Side-chain changes in a minibinder against plastocyanin

The starting design is a helical minibinder of 94 residues, modelled against the surface loops of plastocyanin from Methylococcaceae. Every structure and binding effect described here is predicted by computation, not measured.

Target: MMSKNKILFLAANVLMMAAFACRAETIVVKGQGISFAPSVIKAQVGDIIAFKEMTGHFVDPVANLWPEGAEPMHSQMGADYNYEVKKEGLYVFKCPPHWGARMGAVMLVGNPADLSSTLDKYFSIAETEADAKPAKGLLKKFKETLAK

Starting design: GLTAEEAYEAIKKQNEQAFKKYVEKKKAKKEAGDEDDKLDDDDFLKNLYDYGKLYFKQKTGIDEENQDAYDEALEKMEDELDEMREEIKEIFSQ

Co-folded model of the target and the binder:
């Protein structure tokens, strides 16, 4: 015979699990032409980034423009791809075949307290490192969204 | 999987779209005098070629029976990229 306390405890656990499940979102990013749509992304830990319409495209991190300890994005050419967001931070990803045409995106996950210093660091890396240089425009576009 | 011809046509379409965007970006940088973000034409075209090869292999499932079709597609793609290289020279040289 279950007591009132055990029923309350079970109900509280079910509600907490349901609330957590309702927070996860799937954010669709499409390879449209030679661009990601959207190319500025706001996400939360627990979200899934679902890459669709990836004919002729794939996804890699831009070197050193990635949160420490976050799993890399690595997809197969032309495949739909899901990335589970597990760490707060600022991410810059690219389509390697079209990085010369600046096909990439900036993703902010959560509200990291060090966002301003991270952004300054990423600009510094983009000034000096060959793989990161094409990211300058994407970072400027992202920075402009913060001014609002 | 795709046939050899279907894979080549998809690559061609993607490369034409990439080339259009590349030229638009190159023109915009020239107008702005943006020397900090130099575009490298040869690197851009090499990437289209290398990743076009990867796409063709992945989508057609190349084996010994498809090798002639693979070689033909690469030759066509190389010819088209050479045309793009010459077009860049015409647009951005006198």
């Amino acid at each position: 015979m279950m007591s009132k306390n055990k029923i309350l405890f079970l109900a509280a656990n079910v509600l907490m699990m349901a609330a957590f499940a309702c927070r996860a979102e799937t954010i669709v990013v499409k390879g449209q032409g030679i661009s990601f749509a959207p190319s500025v992304i706001k996400a939360q830990v627990g979200d899934i980034i679902a890459f669709k319409e990836m004919t002729g495209h794939f996804v890699d991190p831009v070197a050193n423009l990635w949160p420490e300890g976050a799993e890399p994005m690595h997809s197969q050419m032309g495949a739909d791809y899901n990335y589970e967001v597990k760490k707060e931070g600022l991410y810059v990803f690219k389509c390697p075949p079209h990085w010369g045409a600046r096909m990439g995106a900036v993703m902010l996950v959560g509200n990291p307290a060090d966002l301003s210093s991270t952004l300054d660091k990423y600009f510094s890396i983009a000034e000096t490192e060959a793989d990161a240089k094409p990211a300058k425009g994407l970072l400027k576009k992202f920075k402009e969204t913060l001014a609002k | 999987g795709l046939t050899a011809e279907e894979a080549y046509e998809a690559i061609k379409k993607q490369n034409e779209q990439a080339f259009k965007k590349y030229v638009e970006k190159k023109k915009a940088k020239k107008e702005a005098g943006d020397e900090d973000d130099k575009l490298d034409d040869d690197d851009f075209l090499k990437n289209l070629y290398d990743y076009g090869k990867l796409y063709f292999k992945q989508k057609t499932g190349i084996d010994e029976e498809n090798q002639d079709a693979y070689d033909e597609a690469l030759e066509k793609m190389e010819d088209e990229l050479d045309e793009m290289r010459e077009e860049i020279k015409e647009i951005f040289s006198q």

On binder helix 1, Gln14 hydrogen-bonds to the target's His57 and Thr55 backbone, while Ala18 and Lys21 rest against target Ile34. In the following loop, Asp37 forms a salt bridge with target Arg102. On helix 2, Phe44 meets target Gly100, Tyr51 lies across target Phe58, Met77, Pro96 and Pro97, and Leu54 and Tyr55 also touch that methionine. Each trial changes binder residues in the incumbent, the best design so far, and is judged against it.

Trial 1 is Phe44Arg/Asn47Tyr. Phe44 sits against target Gly100, and Asn47 grazes target Pro96 and Pro97. Predicted binding is much weaker, so the starting design stays. No reliable pose emerges. Replacing an aromatic ring with a charge beside a largely nonpolar loop may be costly, though the added tyrosine could also be responsible.

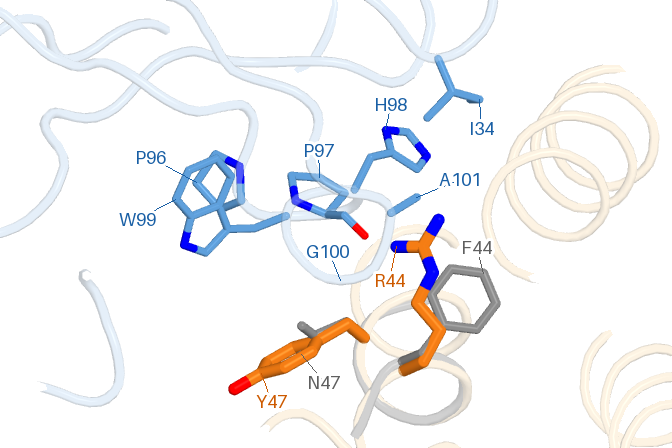
Phe44Arg/Asn47Tyr laid onto the earlier pose near target Pro96, Pro97 and Gly100, with old side chains gray, new ones orange and target residues blue. These views use one predicted model apiece and draw its polar contacts as dashes; some don't hold up in repeat predictions, and the text doesn't count them.

Trial 2 makes Gln14Tyr/Lys59Asn. Gln14 hydrogen-bonds to target Thr55 and His57, while Lys59 only brushes target Gly78. The pair is predicted to diminish binding and is dropped. The variant cannot be placed with confidence, but a rigid tyrosine ring probably cannot reproduce the hydrogen bonds of glutamine's flexible amide.

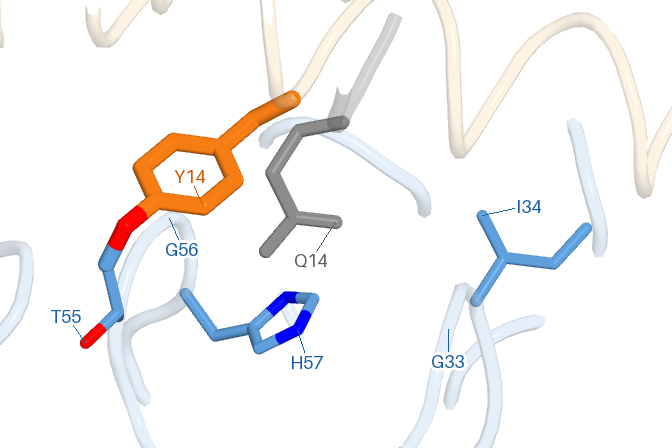
Gln14Tyr beside target Thr55, Gly56 and His57.

Trial 3, Asp68Glu/Tyr70Val, changes helix 3 residues that have no lasting contact with the target. Predicted binding is much stronger, and this variant becomes the incumbent. Neither new residue engages the target. Elsewhere, Gln14 gains packing against target Thr55, Gln17 against target Gly33 and Lys25 against target Ile34, while Asp36 loses a backbone hydrogen bond to target Lys136. The helices may settle differently, but direct contacts do not explain the gain.

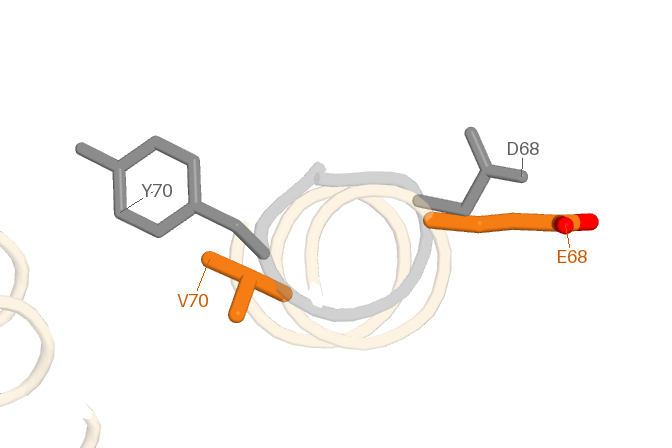
Asp68Glu/Tyr70Val with the old binder laid onto the new pose and no target residue near enough to draw.

Trial 4 tests Gln14Asp/Tyr22Leu. Gln14 now hydrogen-bonds to the target's Gly33 backbone and His57, and Tyr22 leans on target Ala101. The changes are predicted to be very harmful and are not kept. There is no dependable pose to inspect. Aspartate is shorter than glutamine and cannot donate a hydrogen bond, which may matter, as may the loss of the tyrosine ring.

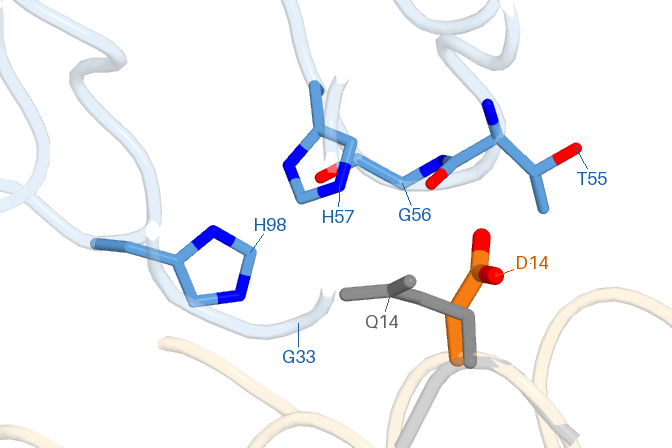
Gln14Asp laid onto the earlier pose, with target Gly33, Thr55 and His57.

In trial 5, Ala18Met/Leu54Met replaces an alanine lying against target Gly33 and a leucine touching target Met77. Predicted binding is far weaker, and the incumbent stands. The modelled placement is uncertain. Alanine facing glycine allows a very close approach, so a long methionine could hold helix 1 away, although the change at 54 cannot be excluded.

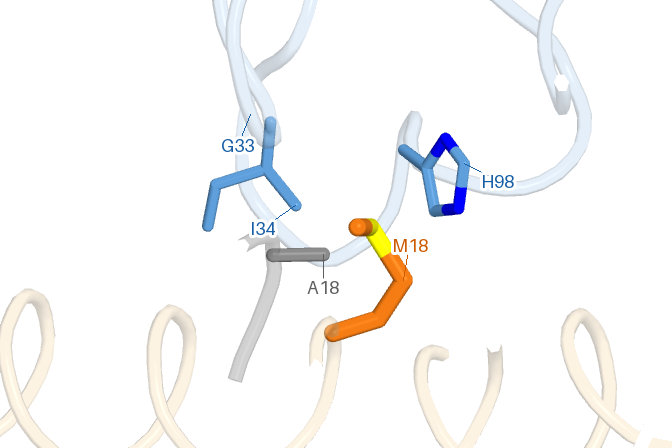
Ala18Met near target Gly33, Ile34 and His98.

Trial 6 introduces Phe44Asn/Leu48Glu. Phe44 contacts target Ala101, and Leu48 just reaches target His98. This is predicted to diminish binding greatly and is discarded. No trustworthy pose results. Both changes put polar groups in place of hydrophobic ones, and stripping water from them at the interface would plausibly be expensive.

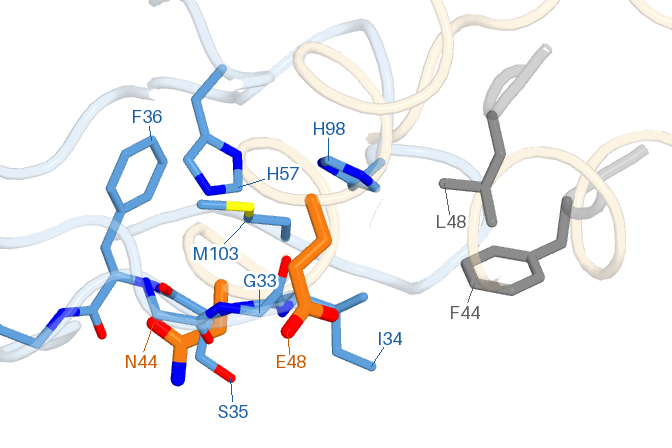
Phe44Asn/Leu48Glu laid onto the earlier pose, near target Ile34, His57 and His98.

Trial 7 is Ile11Ser/Tyr55Met. Ile11 skims target Thr55 and Gly56, while binder Tyr55 spans target Thr55, Met77 and Gly78. The incumbent stays, since the variant's predicted binding is much weaker. Ser11 has no stable contact, and Met55 retains only target Met77. Gln14 loses its bond to target Gly33 and its packing against target Thr55, and Gln17 leaves that glycine. Less bulk at 11 and 55 probably loosens this end of the interface.

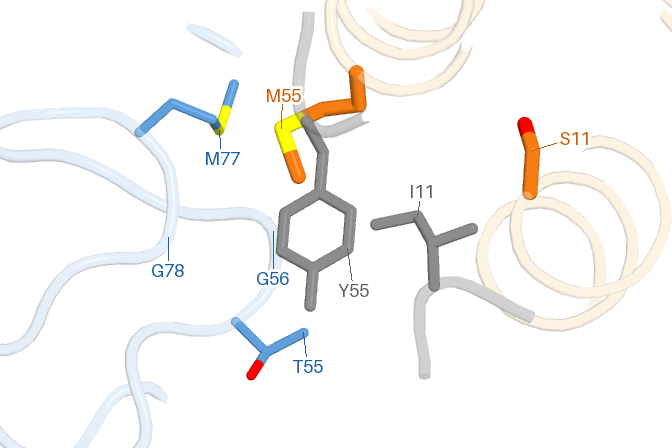
Ile11Ser/Tyr55Met with target Thr55, Gly56, Met77 and Gly78.

Trial 8 makes Gln14Trp/Ala18Val. Both original residues meet target Gly33, and Gln14 also bonds to target His57. The pair is predicted to be very harmful and is set aside. Trp14 lies against target Thr55, Gly56, His57 and His98 without hydrogen bonds, and Val18 meets target Ile34. Asn47 gains target Pro97, but Tyr55 loses target Thr55 and Gly78. Broader packing apparently does not replace a close, hydrogen-bonded fit.

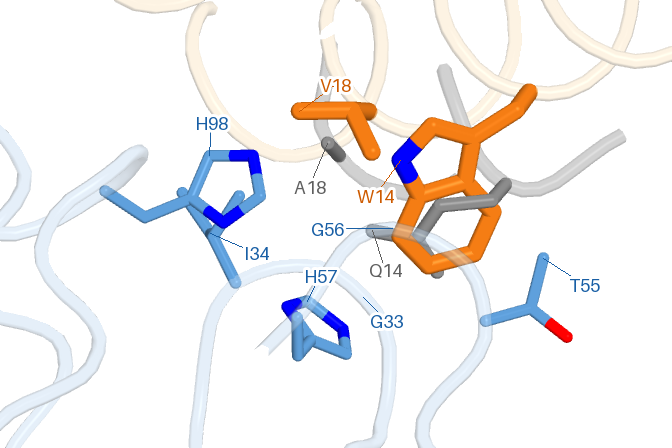
Gln14Trp/Ala18Val among target Gly33, Ile34, His57 and His98.

Trial 9, Ala18Thr/Gln58Glu, alters residues touching target Gly33 and Met77, respectively. Predicted binding is far weaker, leaving the incumbent in place. Thr18 contacts target Ile34 instead, and Glu58 hardly reaches the methionine. Leu54 gains target Phe58, but Gln14 and Gln17 both lose target Gly33. A larger residue at 18 may push the helix off that glycine, and a charge beside methionine may add to the cost.

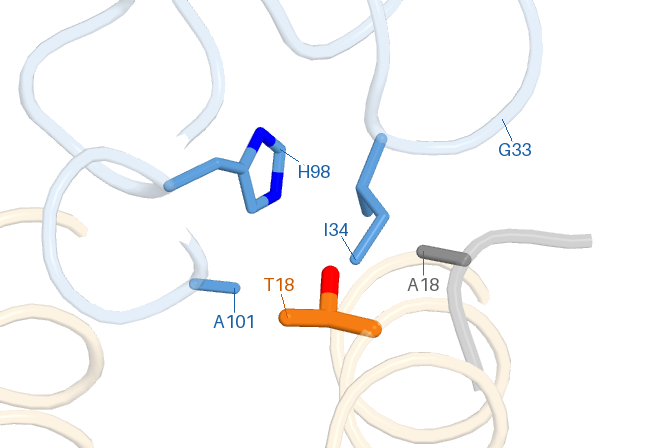
Ala18Thr beside target Gly33, Ile34, His98 and Ala101.

Trial 10 tests Ile11Leu/Leu48Ile. Ile11 lightly touches target Thr55 and Gly56, as Leu48 does target His98. The swap is predicted to boost binding greatly and joins Asp68Glu/Tyr70Val in the incumbent. The new residues make the same faint contacts, which leaves the gain unexplained. Both keep their size and hydrophobicity, so altered branching may improve packing within the binder.

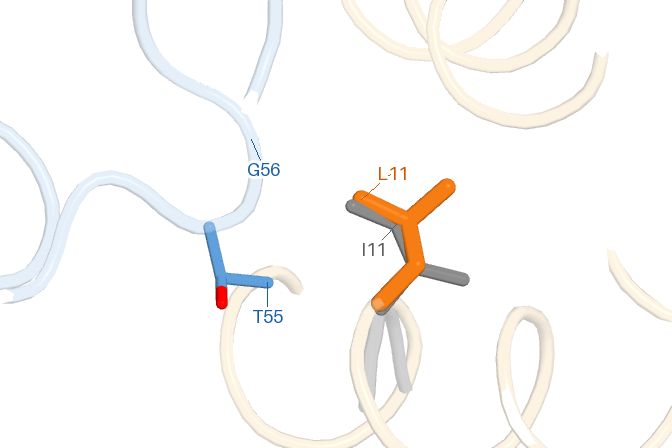
Ile11Leu next to target Thr55 and Gly56.

Trial 11 introduces Tyr22His/Tyr55Trp. Tyr22 rests on target Ala101, and Tyr55 on target Thr55, Met77 and Gly78. With predicted binding much weaker, the pair is dropped. Its pose is too uncertain to read. Both replacements are aromatic, suggesting that ring size or polarity matters at one or both sites.

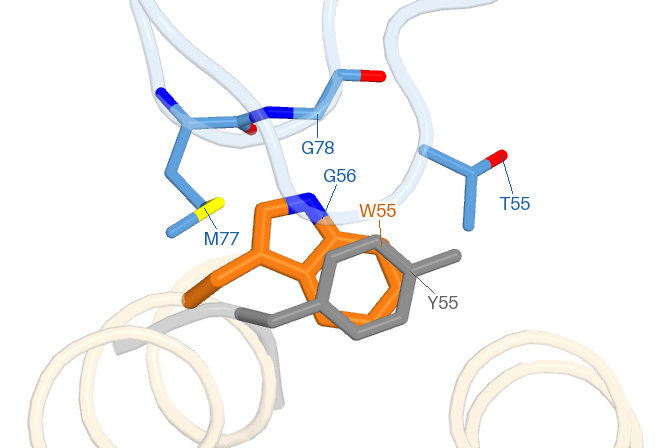
Tyr55Trp laid onto the earlier pose, by target Thr55, Met77 and Gly78.

Trial 12 is Lys25Arg/Ile48Leu. Lys25 lies along target Ile34 and hydrogen-bonds to the target's Ala101 backbone, while Ile48 grazes target His98. The changes are predicted to diminish binding sharply and are not kept. Arg25 bonds to the target's Gly100 backbone and touches target Arg102 and Pro134, and Leu48 brushes target Pro97 and His98. The binder shifts, and Gln14 trades its backbone partner from target Gly33 to Thr55. Repulsion between the arginines is plausible, but the reversal at 48 may contribute.

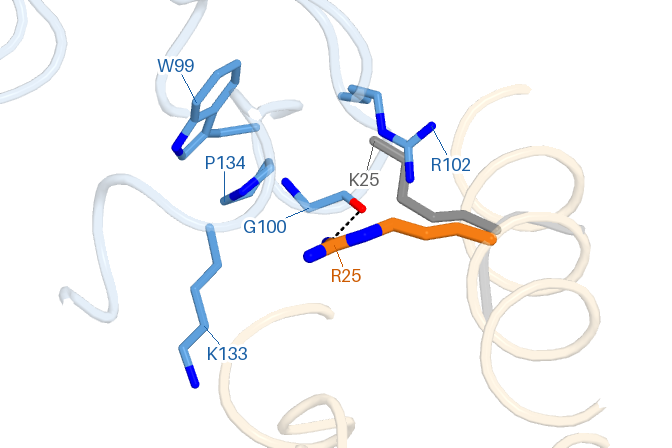
Lys25Arg with the old binder laid onto the new pose, near target Gly100, Arg102 and Pro134.

In trial 13, Leu54Ile/Tyr55Trp changes neighbours that both touch target Met77, with Tyr55 also reaching target Thr55 and Gly78. This is predicted to be very harmful, and the incumbent holds. Ile54 has no lasting contact, and Trp55 keeps only the methionine. Gln58 loses that methionine, and Lys59 loses a hydrogen bond to the target's Gly78 backbone. The new shapes probably seat helix 2 less closely.

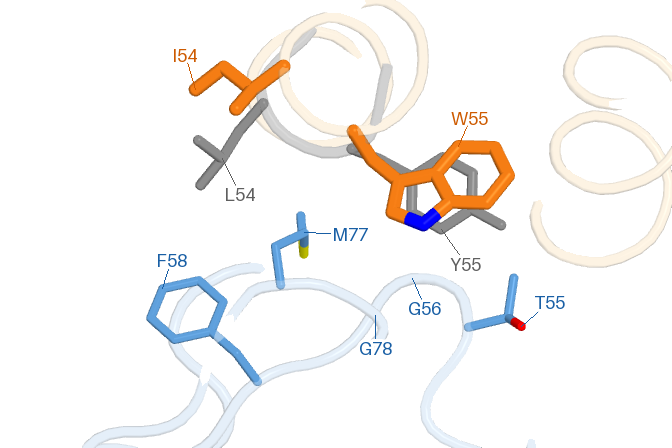
Leu54Ile/Tyr55Trp with target Thr55, Phe58, Met77 and Gly78.

Trial 14 makes Lys21Ile/Leu39Met. Lys21 contacts target Ile34, and Leu39, in the binder's loop, contacts target Arg102. Predicted binding is much weaker, so neither change is carried forward. Ile21 touches target Ile34 and Ala101, while Met39 moves to target Trp99 and Gly100. The binder shifts, and Gln14 again exchanges its bond to target Gly33 for one to Thr55. The new hydrophobic contacts may draw helix 1 out of position.

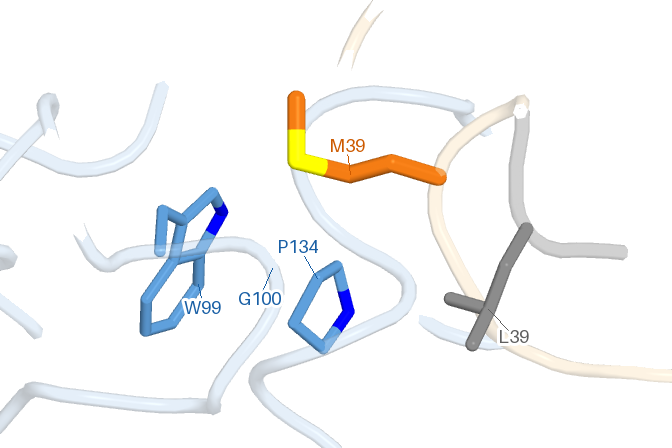
Leu39Met with the old binder laid onto the new pose, near target Trp99, Gly100 and Pro134.

Trial 15 tests Lys21Arg/Asp37Asn. Lys21 lies against target Ile34, and Asp37 pairs with target Arg102. The combination is predicted to diminish binding greatly and is discarded. No reliable placement is found. Neutral asparagine cannot form the salt bridge, a likely cost, though the bulkier arginine at 21 may also interfere.

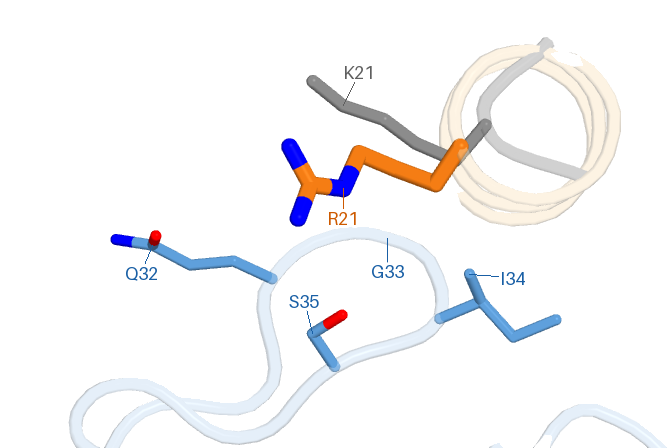
Lys21Arg beside target Gln32, Gly33, Ile34 and Ser35.

Trial 16, Ala18Ile/Lys21Val, replaces residues resting on target Gly33 and Ile34, respectively. Predicted binding is far weaker, and the incumbent stays. The pose is unresolved. Crowding at 18 would fit every larger residue tried there, while valine gives up lysine's reach and is less suited to a helix.

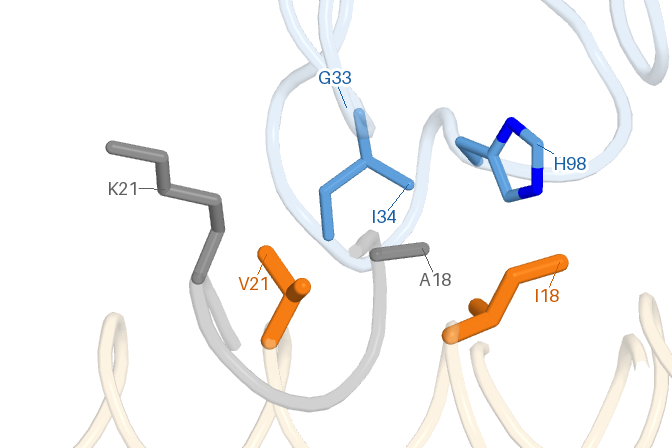
Ala18Ile/Lys21Val near target Gly33, Ile34 and His98.

The best design overall comes from trial 10 and carries Ile11Leu/Leu48Ile/Asp68Glu/Tyr70Val. Its predicted binding is much stronger than the starting design's, and its interface is modelled with confidence.

Final design: GLTAEEAYEALKKQNEQAFKKYVEKKKAKKEAGDEDDKLDDDDFLKNIYDYGKLYFKQKTGIDEENQEAVDEALEKMEDELDEMREEIKEIFSQ

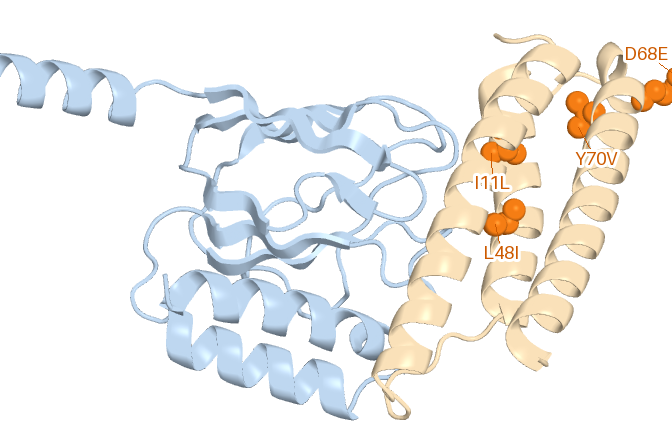
The final complex, with the target pale blue, the binder pale orange and side chains that differ from the start as orange spheres.

Because all changes come in pairs, preferences at single positions are inferences. On binder helix 1, the predictions favor glutamine at 14 to hydrogen-bond with target Gly33 and His57, a small alanine at 18, tyrosine at 22 against target Ala101, and long lysines at 21 and 25 along target Ile34. In the loop, they favor acidic Asp37 and nonpolar Leu39 beside target Arg102. On helix 2, Phe44 covers target Ile34 and Ala101, while Tyr51, Leu54, Tyr55 and Gln58 surround target Met77 and Lys59 bonds to target Gly78.

The predictions disfavor bulk at 18, loss of the amide at 14, polar residues at 44, methionine or tryptophan at 55, and a positive charge close to target Arg102. They favor keeping the central contacts intact and adjusting the binder around them, with similarly sized hydrophobic residues at 11 and 48 and the glutamate and valine pair on helix 3.